Client: Which surface of the target does this minibinder cover?

Consultant: A mostly helical face of a cytochrome c from Pseudomonadota, with hydrophobic patches bordered by charged side chains and loops. All structures and effects discussed here are model predictions, untested by experiment.

Client: The target sequence is: MRTFTRTIVTIGSAIALTAGSALSVSADEGDAIKYRKSVMQVNSGNIGGAVAIIKGKVPYKDDLVVFAEGLNSNAMLVPNAFKQKTTGGETQAKPEIWEDAADFQQKIKDFQAATADFLAAAKAGGPEAAGAKLGAVGDSCKGCHEKYRTKKS

The 92-residue starting binder is: SLEELEREYTSNSDVLQAIVAHFPDRRERRAFLLALRADDADEAARLLLEAQRRYGLDPEEVEEQVDALRGAAEFQRTLPYAGVGGDAPADW

Predicted structure:
Amino acid sequence: MRTFTRTIVTIGSAIALTAGSALSVSADEGDAIKYRKSVMQVNSGNIGGAVAIIKGKVPYKDDLVVFAEGLNSNAMLVPNAFKQKTTGGETQAKPEIWEDAADFQQKIKDFQAATADFLAAAKAGGPEAAGAKLGAVGDSCKGCHEKYRTKKS
Amino acid sequence: SLEELEREYTSNSDVLQAIVAHFPDRRERRAFLLALRADDADEAARLLLEAQRRYGLDPEEVEEQVDALRGAAEFQRTLPYAGVGGDAPADW
């Protein structure tokens, strides 16, 4: 029976048309902000997992490199998370991100370097060596967020 | 109690055995666990260095442990910016 294949195609086309209409007004900036928040949440998740292992809260020492790899890989997504200037949506990102772009890009490079050093330490010396690199990771978060993110009231 | 502090810190028996090995005296071990609970890396490091001198612990191992404690404490001071372990993810 050929009815199944035709039904699936028809439903897909109708959904695409409806989504396109909803996208036209605020979705592009809203989607850019959602993407940015997702990238930052992945950073937080990988750091949190790594910290739990480093502090010995859980016994899964081999998972440390997995979290460290995830963190360093996700650090490479941060430039795209801020590629689109966002001024009209619900965001704590300051306009200085795009006005002082050279400094902002340097902050991203500092974060990427800190996560690379953290990963190398995790591979070479496990939780103790990675623990010694946690401070630099935290400082790179602070250095960027302190200058380029508004505080919640 | 000491046993409550140990369980509060972690259920990882390897970590607990390492703490017992570094601090065989129950009062010293309690002081170390209280420093860890307070995220007082300077006090925890001081106690580790004192244990090293008192019990002849390997200086290289203690240095690595001190470096890790200080790195974790520096990270802890950046938690409001990183959104880790708290209620708020890094919000942008």
């Amino acid at each position: 029976m050929r009815t199944f294949t035709r039904t699936i195609v028809t439903i897909g086309s109708a959904i695409a048309l409806t989504a396109g209409s909803a996208l036209s007004v605020s979705a592009d900036e809203g989607d850019a902000i959602k993407y940015r928040k997702s990238v930052m949440q992945v950073n937080s998740g990988n750091i949190g997992g790594a910290v739990a292992i480093i502090k010995g809260k859980v016994p899964y020492k081999d998972d440390l490199v997995v979290f460290a790899e995830g963190l360093n890989s996700n650090a490479m997504l941060v430039p795209n998370a801020f590629k689109q200037k966002t001024t009209g949506g619900e965001t704590q990102a300051k306009p200085e991100i795009w006005e002082d772009a050279a400094d902002f890009q340097q902050k991203i490079k500092d974060f990427q370097a800190a996560t690379a050093d953290f990963l190398a330490a995790a591979k070479a010396g496990g939780p103790e060596a990675a623990g010694a690199k946690l401070g630099a990771v935290g400082d790179s978060c602070k250095g960027c967020h302190e200058k380029y993110r508004t505080k919640k009231s | 109690s000491l046993e409550e502090l140990e369980r509060e810190y972690t259920s990882n028996s390897d970590v607990l055995q390492a703490i017992v090995a570094h601090f065989p005296d129950r009062r010293e071990r309690r002081a170390f666990l209280l420093a860890l609970r307070a995220d007082d890396a300077d006090e925890a490091a001081r106690l580790l260095l004192e244990a090293q001198r008192r019990y002849g612990l390997d200086p290289e191992e203690v240095e690595e442990q001190v470096d890790a404690l200080r790195g974790a404490a520096e990270f802890q001071r950046t938690l409001p910016y990183a959104g880790v372990g708290g209620d708020a993810p890094a919000d942008w």

The first step combines A68M and A82T, both in the binder's fifth helix. What happens?

Consultant: Computed binding goes up, and this variant becomes the reference, the design that further substitutions build on. M68 keeps alanine's contacts with target E128 and G131 and also reaches I54. T82 stays against target C141 and adds a backbone hydrogen bond to S44. Fuller packing may explain the gain, but neither substitution can be credited alone.

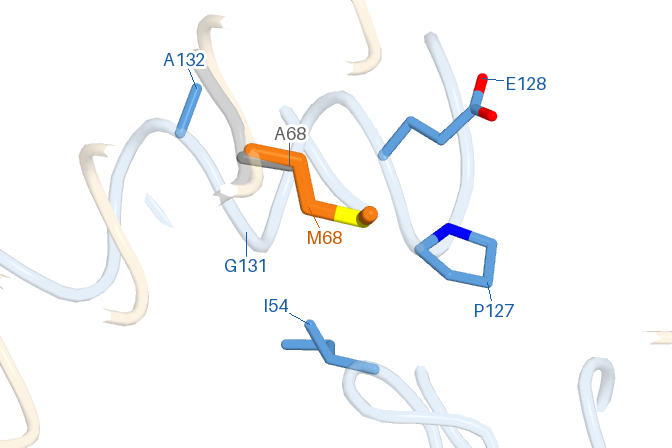
A68M beside target I54, E128 and G131, with the old side chain gray, the new one orange and target residues blue. Only one of the repeated predictions is pictured each time, with dashes for its possible hydrogen bonds; only those that persist from model to model count as bonds in the text.

Client: What about F75V, in the same helix?

Consultant: Predicted binding is far weaker, so F75 stays. Its ring lies against target I47, V51 and L134, whereas the valine variant cannot be placed reliably. Valine is probably too short to cover this hydrophobic patch.

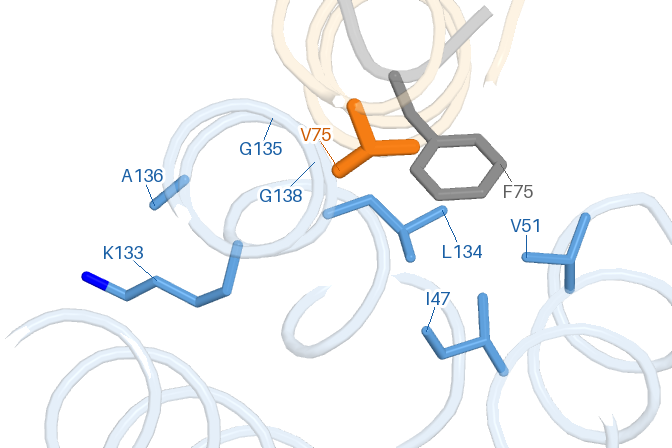
F75V laid onto the earlier pose, near target I47, V51 and L134.

Client: And G71Y, one turn earlier?

Consultant: It is expected to hurt badly and is dropped. G71 makes a backbone-to-backbone hydrogen bond with target G135; with tyrosine, no dependable complex emerges. The helices likely approach too closely to admit a bulky side chain.

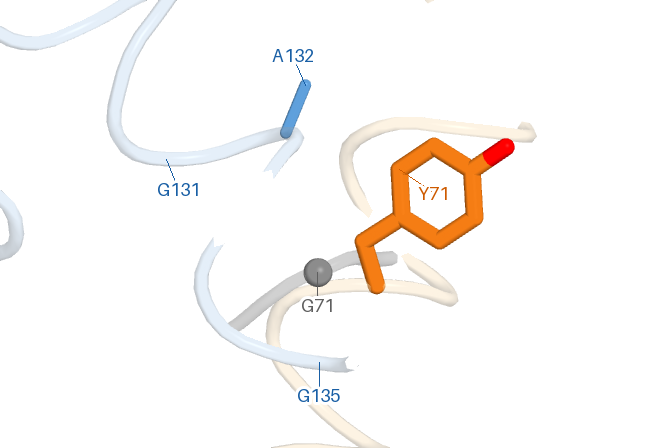
G71Y with target G131, A132 and G135.

Client: How does Y81K fare, near that helix's end?

Consultant: Computed binding goes down sharply, and Y81 remains. Tyrosine rests against target C141, K142 and E146, with a backbone hydrogen bond to H145. The variant's position is uncertain, but a flexible, charged lysine plausibly cannot replace the ring's broad surface.

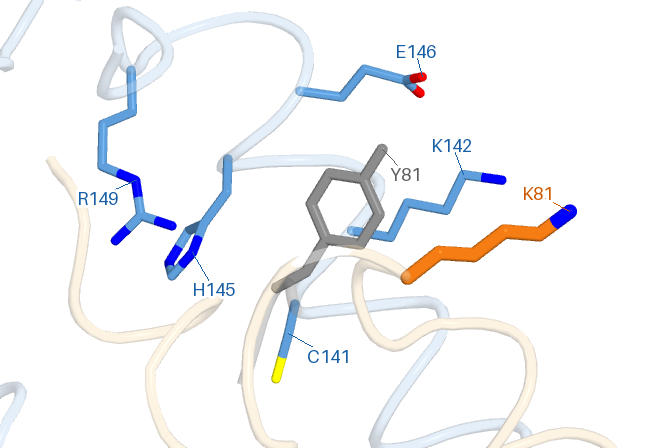
Y81K laid onto the earlier pose, among target C141, K142, H145 and E146.

Client: What if E64H in the fifth helix accompanies W92Q at the binder's tail?

Consultant: The pair is predicted to be roughly neutral, so the reference stands. H64 removes a negative charge near target E128 but hardly contacts it. The tail gives up tryptophan's pocket, including target M40, F82, H145 and Y148, and glutamine lies against target K37, Q92 and K152 instead. Elsewhere, binder D14 gains a salt bridge to target K61. Gains and losses may cancel.

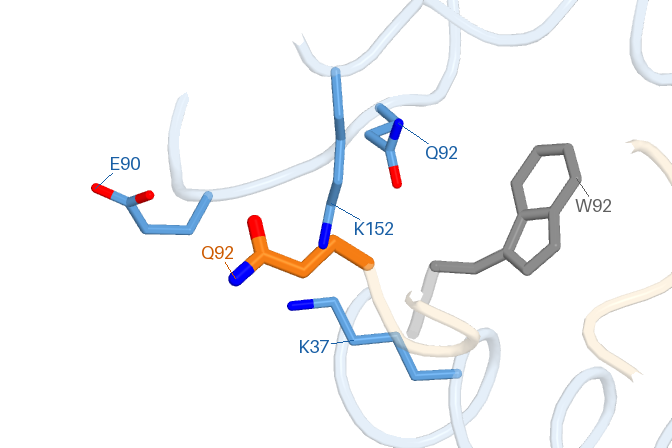
W92Q near target K37, Q92 and K152, with the old binder laid onto the new pose.

Client: What does P80W do, late in the fifth helix?

Consultant: The modelled interaction gets stronger, and W80 joins the reference. Its own contacts do not explain why: proline only grazes target R149, and tryptophan has no consistent partner. The effect could be indirect, as binder N12 gains contact with target V58 and binder D91 forms a salt bridge with target K37.

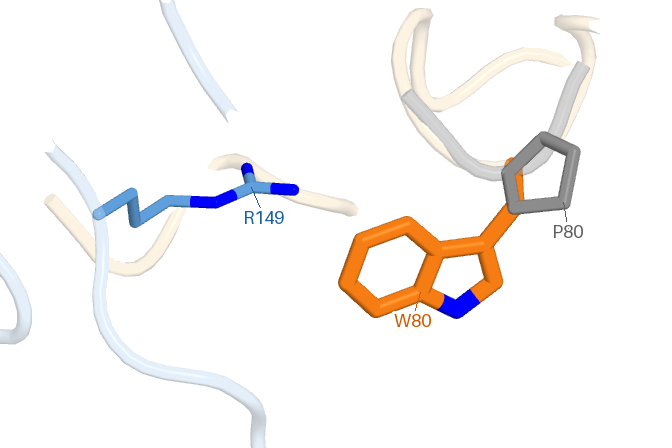
P80W with target R149.

Client: And E74N with Y81G, both in that helix?

Consultant: This step is predicted to be strongly deleterious and is not kept. E74 touches target G135 and D139, despite sharing the latter's charge. Asparagine could ease that repulsion, but glycine removes the ring lying against target K142 and H145 and may loosen the helix. No reliable arrangement emerges, and the two effects cannot be separated.

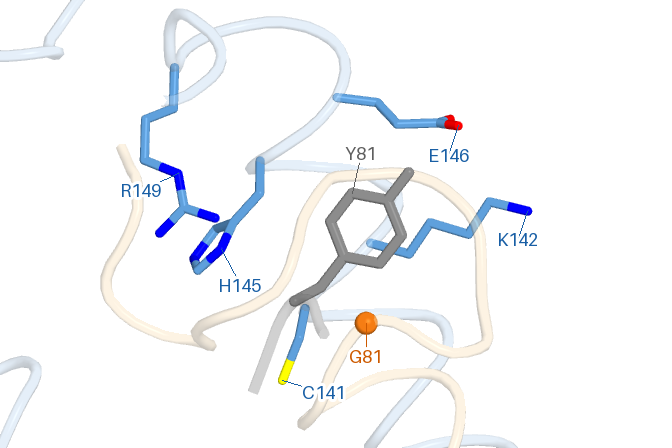
Y81G laid onto the earlier pose, beside target C141, K142, H145 and E146.

Client: How about Y81K together with the loop substitution D39E?

Consultant: Predicted binding is much weaker, leaving the reference unchanged. D39 forms a salt bridge with target K55; whether the longer glutamate preserves it is unclear, since the variant has no trustworthy placement. Y81K already hurts alone, so losing that ring may suffice.

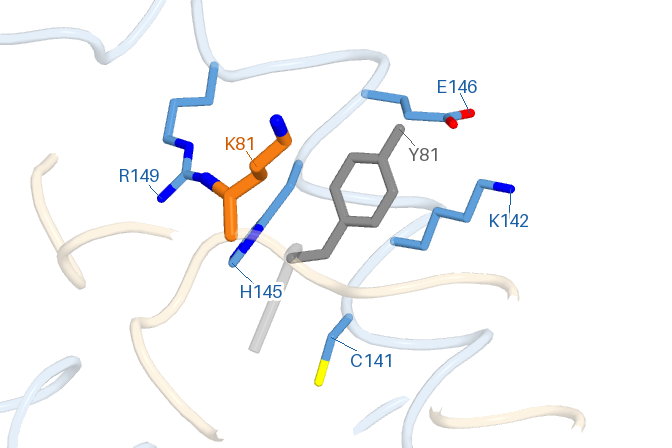
Y81K with target C141, K142, H145 and E146.

Client: What comes of Q76Y in the fifth helix plus W92L?

Consultant: Computed binding stays about level, and neither is adopted. Y76 loses glutamine's hydrogen bond to target K55 and only brushes it. L92 retains target F82, H145, Y148 and R149 but loses others, including M40. A smaller hydrophobic residue seems tolerable in that pocket, at least in this pairing.

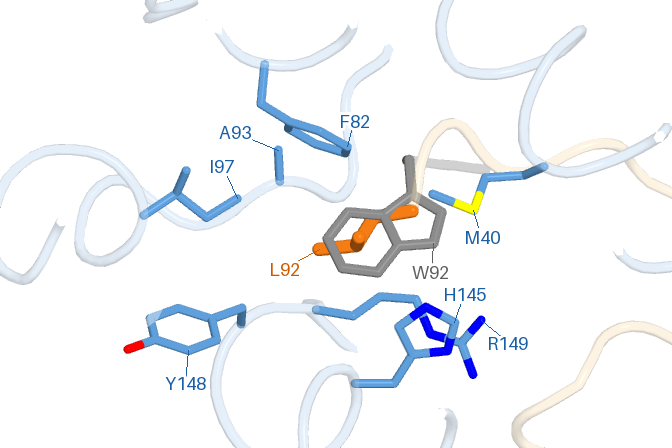
W92L among target M40, F82, H145, Y148 and R149.

Client: And T78Q, also in the fifth helix?

Consultant: The modelled interaction gets much weaker, so T78 stays. Threonine sits against target G138 and K142. Glutamine keeps G138 and hydrogen bonds to target D139, but loses K142, while binder E74 loses its packing against D139. A compact fit apparently matters more than the added hydrogen bond.

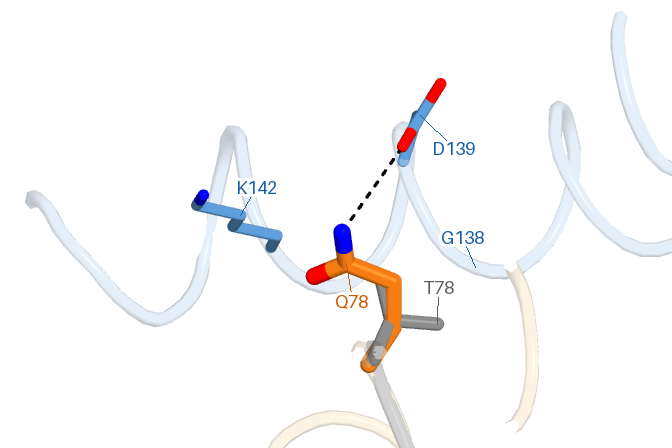
T78Q with target G138, D139 and K142.

Client: What about L16P in the second helix with E74P?

Consultant: They are expected to hurt severely, and both are discarded. L16 only skims target K55 and G56, while E74 lies against G135 and D139. The variant's contacts cannot be assigned with confidence. Proline lacks the backbone hydrogen that helices rely on, so either helix may be distorted.

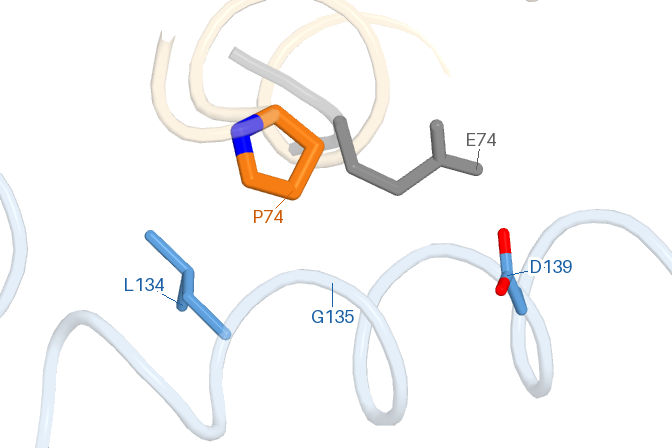
E74P near target L134, G135 and D139.

Client: Suppose E64R comes with F75Y?

Consultant: Predicted binding is stronger, and both enter the reference. R64 replaces a like-charge encounter with a salt bridge to target E128. Y75 covers target I47, V51 and L134 as phenylalanine does. Charge reversal is the likelier cause, though this step does not isolate it.

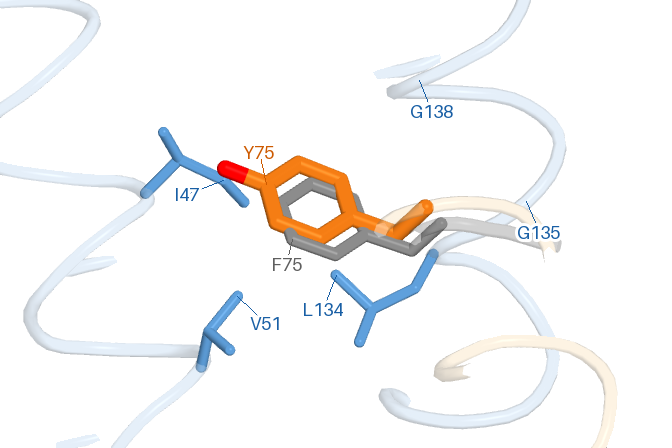
F75Y beside target I47, V51 and L134.

Client: Then N12S in the first helix with Y75R?

Consultant: Computed binding goes down steeply, so neither carries forward. N12 hydrogen bonds to the backbone of target G56 and K57, which serine may be too short to reach. Arginine would bring charge onto the hydrophobic patch under Y75. Both explanations are inferences, as the variant finds no convincing orientation.

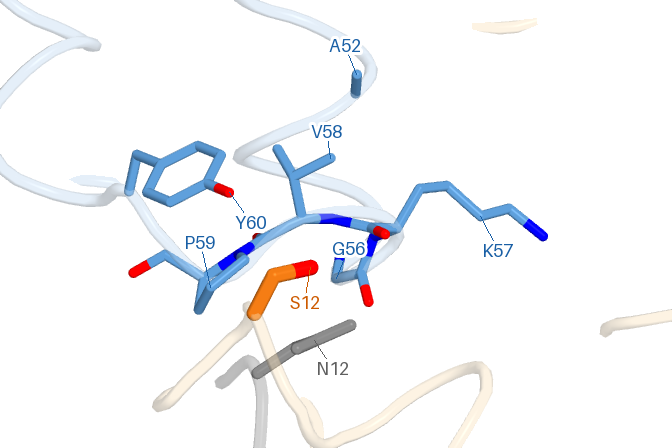
N12S laid onto the earlier pose, near target G56, K57, V58 and P59.

Client: How do G71M and W92Q behave together?

Consultant: They are predicted to be highly deleterious, and the reference holds. Neither glycine's bond to target G135 nor the tail's contacts can be followed in the uncertain complex. Since W92Q is tolerated alongside E64H, suspicion falls on methionine crowding position 71, as tyrosine presumably does.

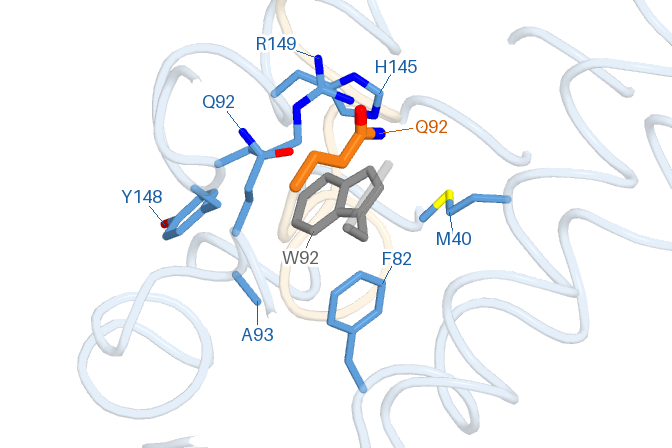
W92Q laid onto the earlier pose, among target M40, F82, H145 and Y148.

Client: And Q76W with P89H in the tail loop?

Consultant: The modelled interaction gets far weaker, and both are set aside. Q76 hydrogen bonds to target K55, while P89 lightly touches M40 and R149. The variant has no well-defined placement. Tryptophan may be too bulky, or losing proline may loosen the tail; the contacts do not settle it.

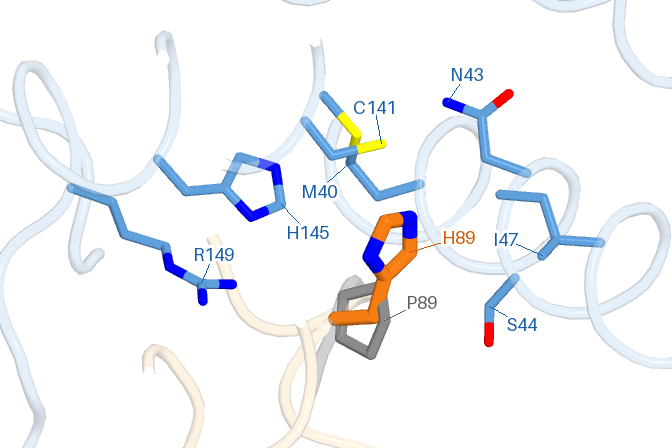
P89H with target M40, S44, H145 and R149.

Client: What about A41Y in the fourth helix with Y75F?

Consultant: The pair is expected to help and becomes the reference. Y41 reaches target K55, where alanine has no stable contact, while F75 keeps the same hydrophobic partners. Binder Y81 also gains a hydrogen bond to target E146. A ring against lysine's long side chain plausibly contributes, but the substitutions are not assessed separately.

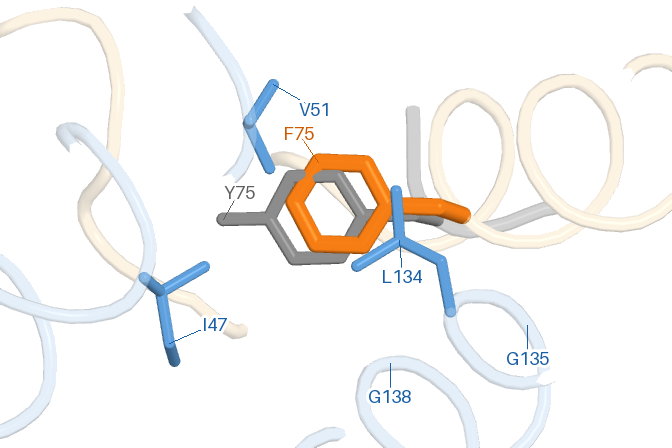
Y75F beside target I47, V51 and L134.

Client: Which design is best overall?

Consultant: This one, with far stronger predicted binding than the start. It carries A41Y, E64R, A68M, P80W and A82T: SLEELEREYTSNSDVLQAIVAHFPDRRERRAFLLALRADDYDEAARLLLEAQRRYGLDPEEVERQVDMLRGAAEFQRTLWYTGVGGDAPADW

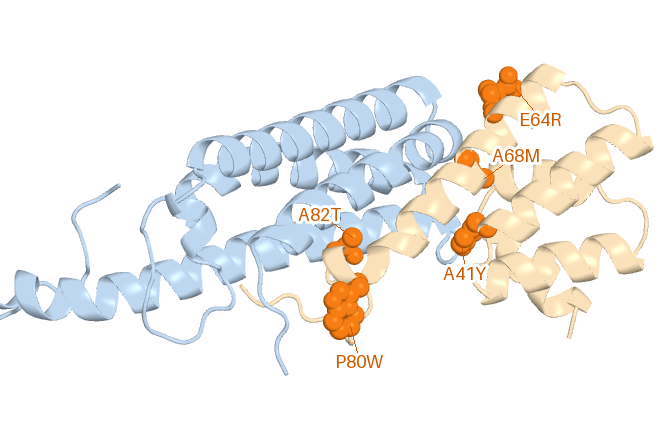
The whole final complex, with the target pale blue, the binder pale orange and side chains differing from the start as orange spheres.

Client: So what does this target want from a binder?

Consultant: The predictions favor a closely fitted helix: glycine at binder position 71 against target G135, an aromatic ring at 75 over target I47, V51 and L134, compact threonine at 78, and tyrosine at 81 beside target K142 and H145. Around that core, they favor arginine at 64 opposite target E128, methionine at 68, threonine at 82 and tyrosine at 41, each supported only as part of a pair. Tryptophan at 80 is favored for unclear reasons, while binder W92 appears replaceable despite its extensive contacts. They disfavor bulk at 71, losing the rings at 75 or 81, glutamine at 78, and probably new prolines within helices.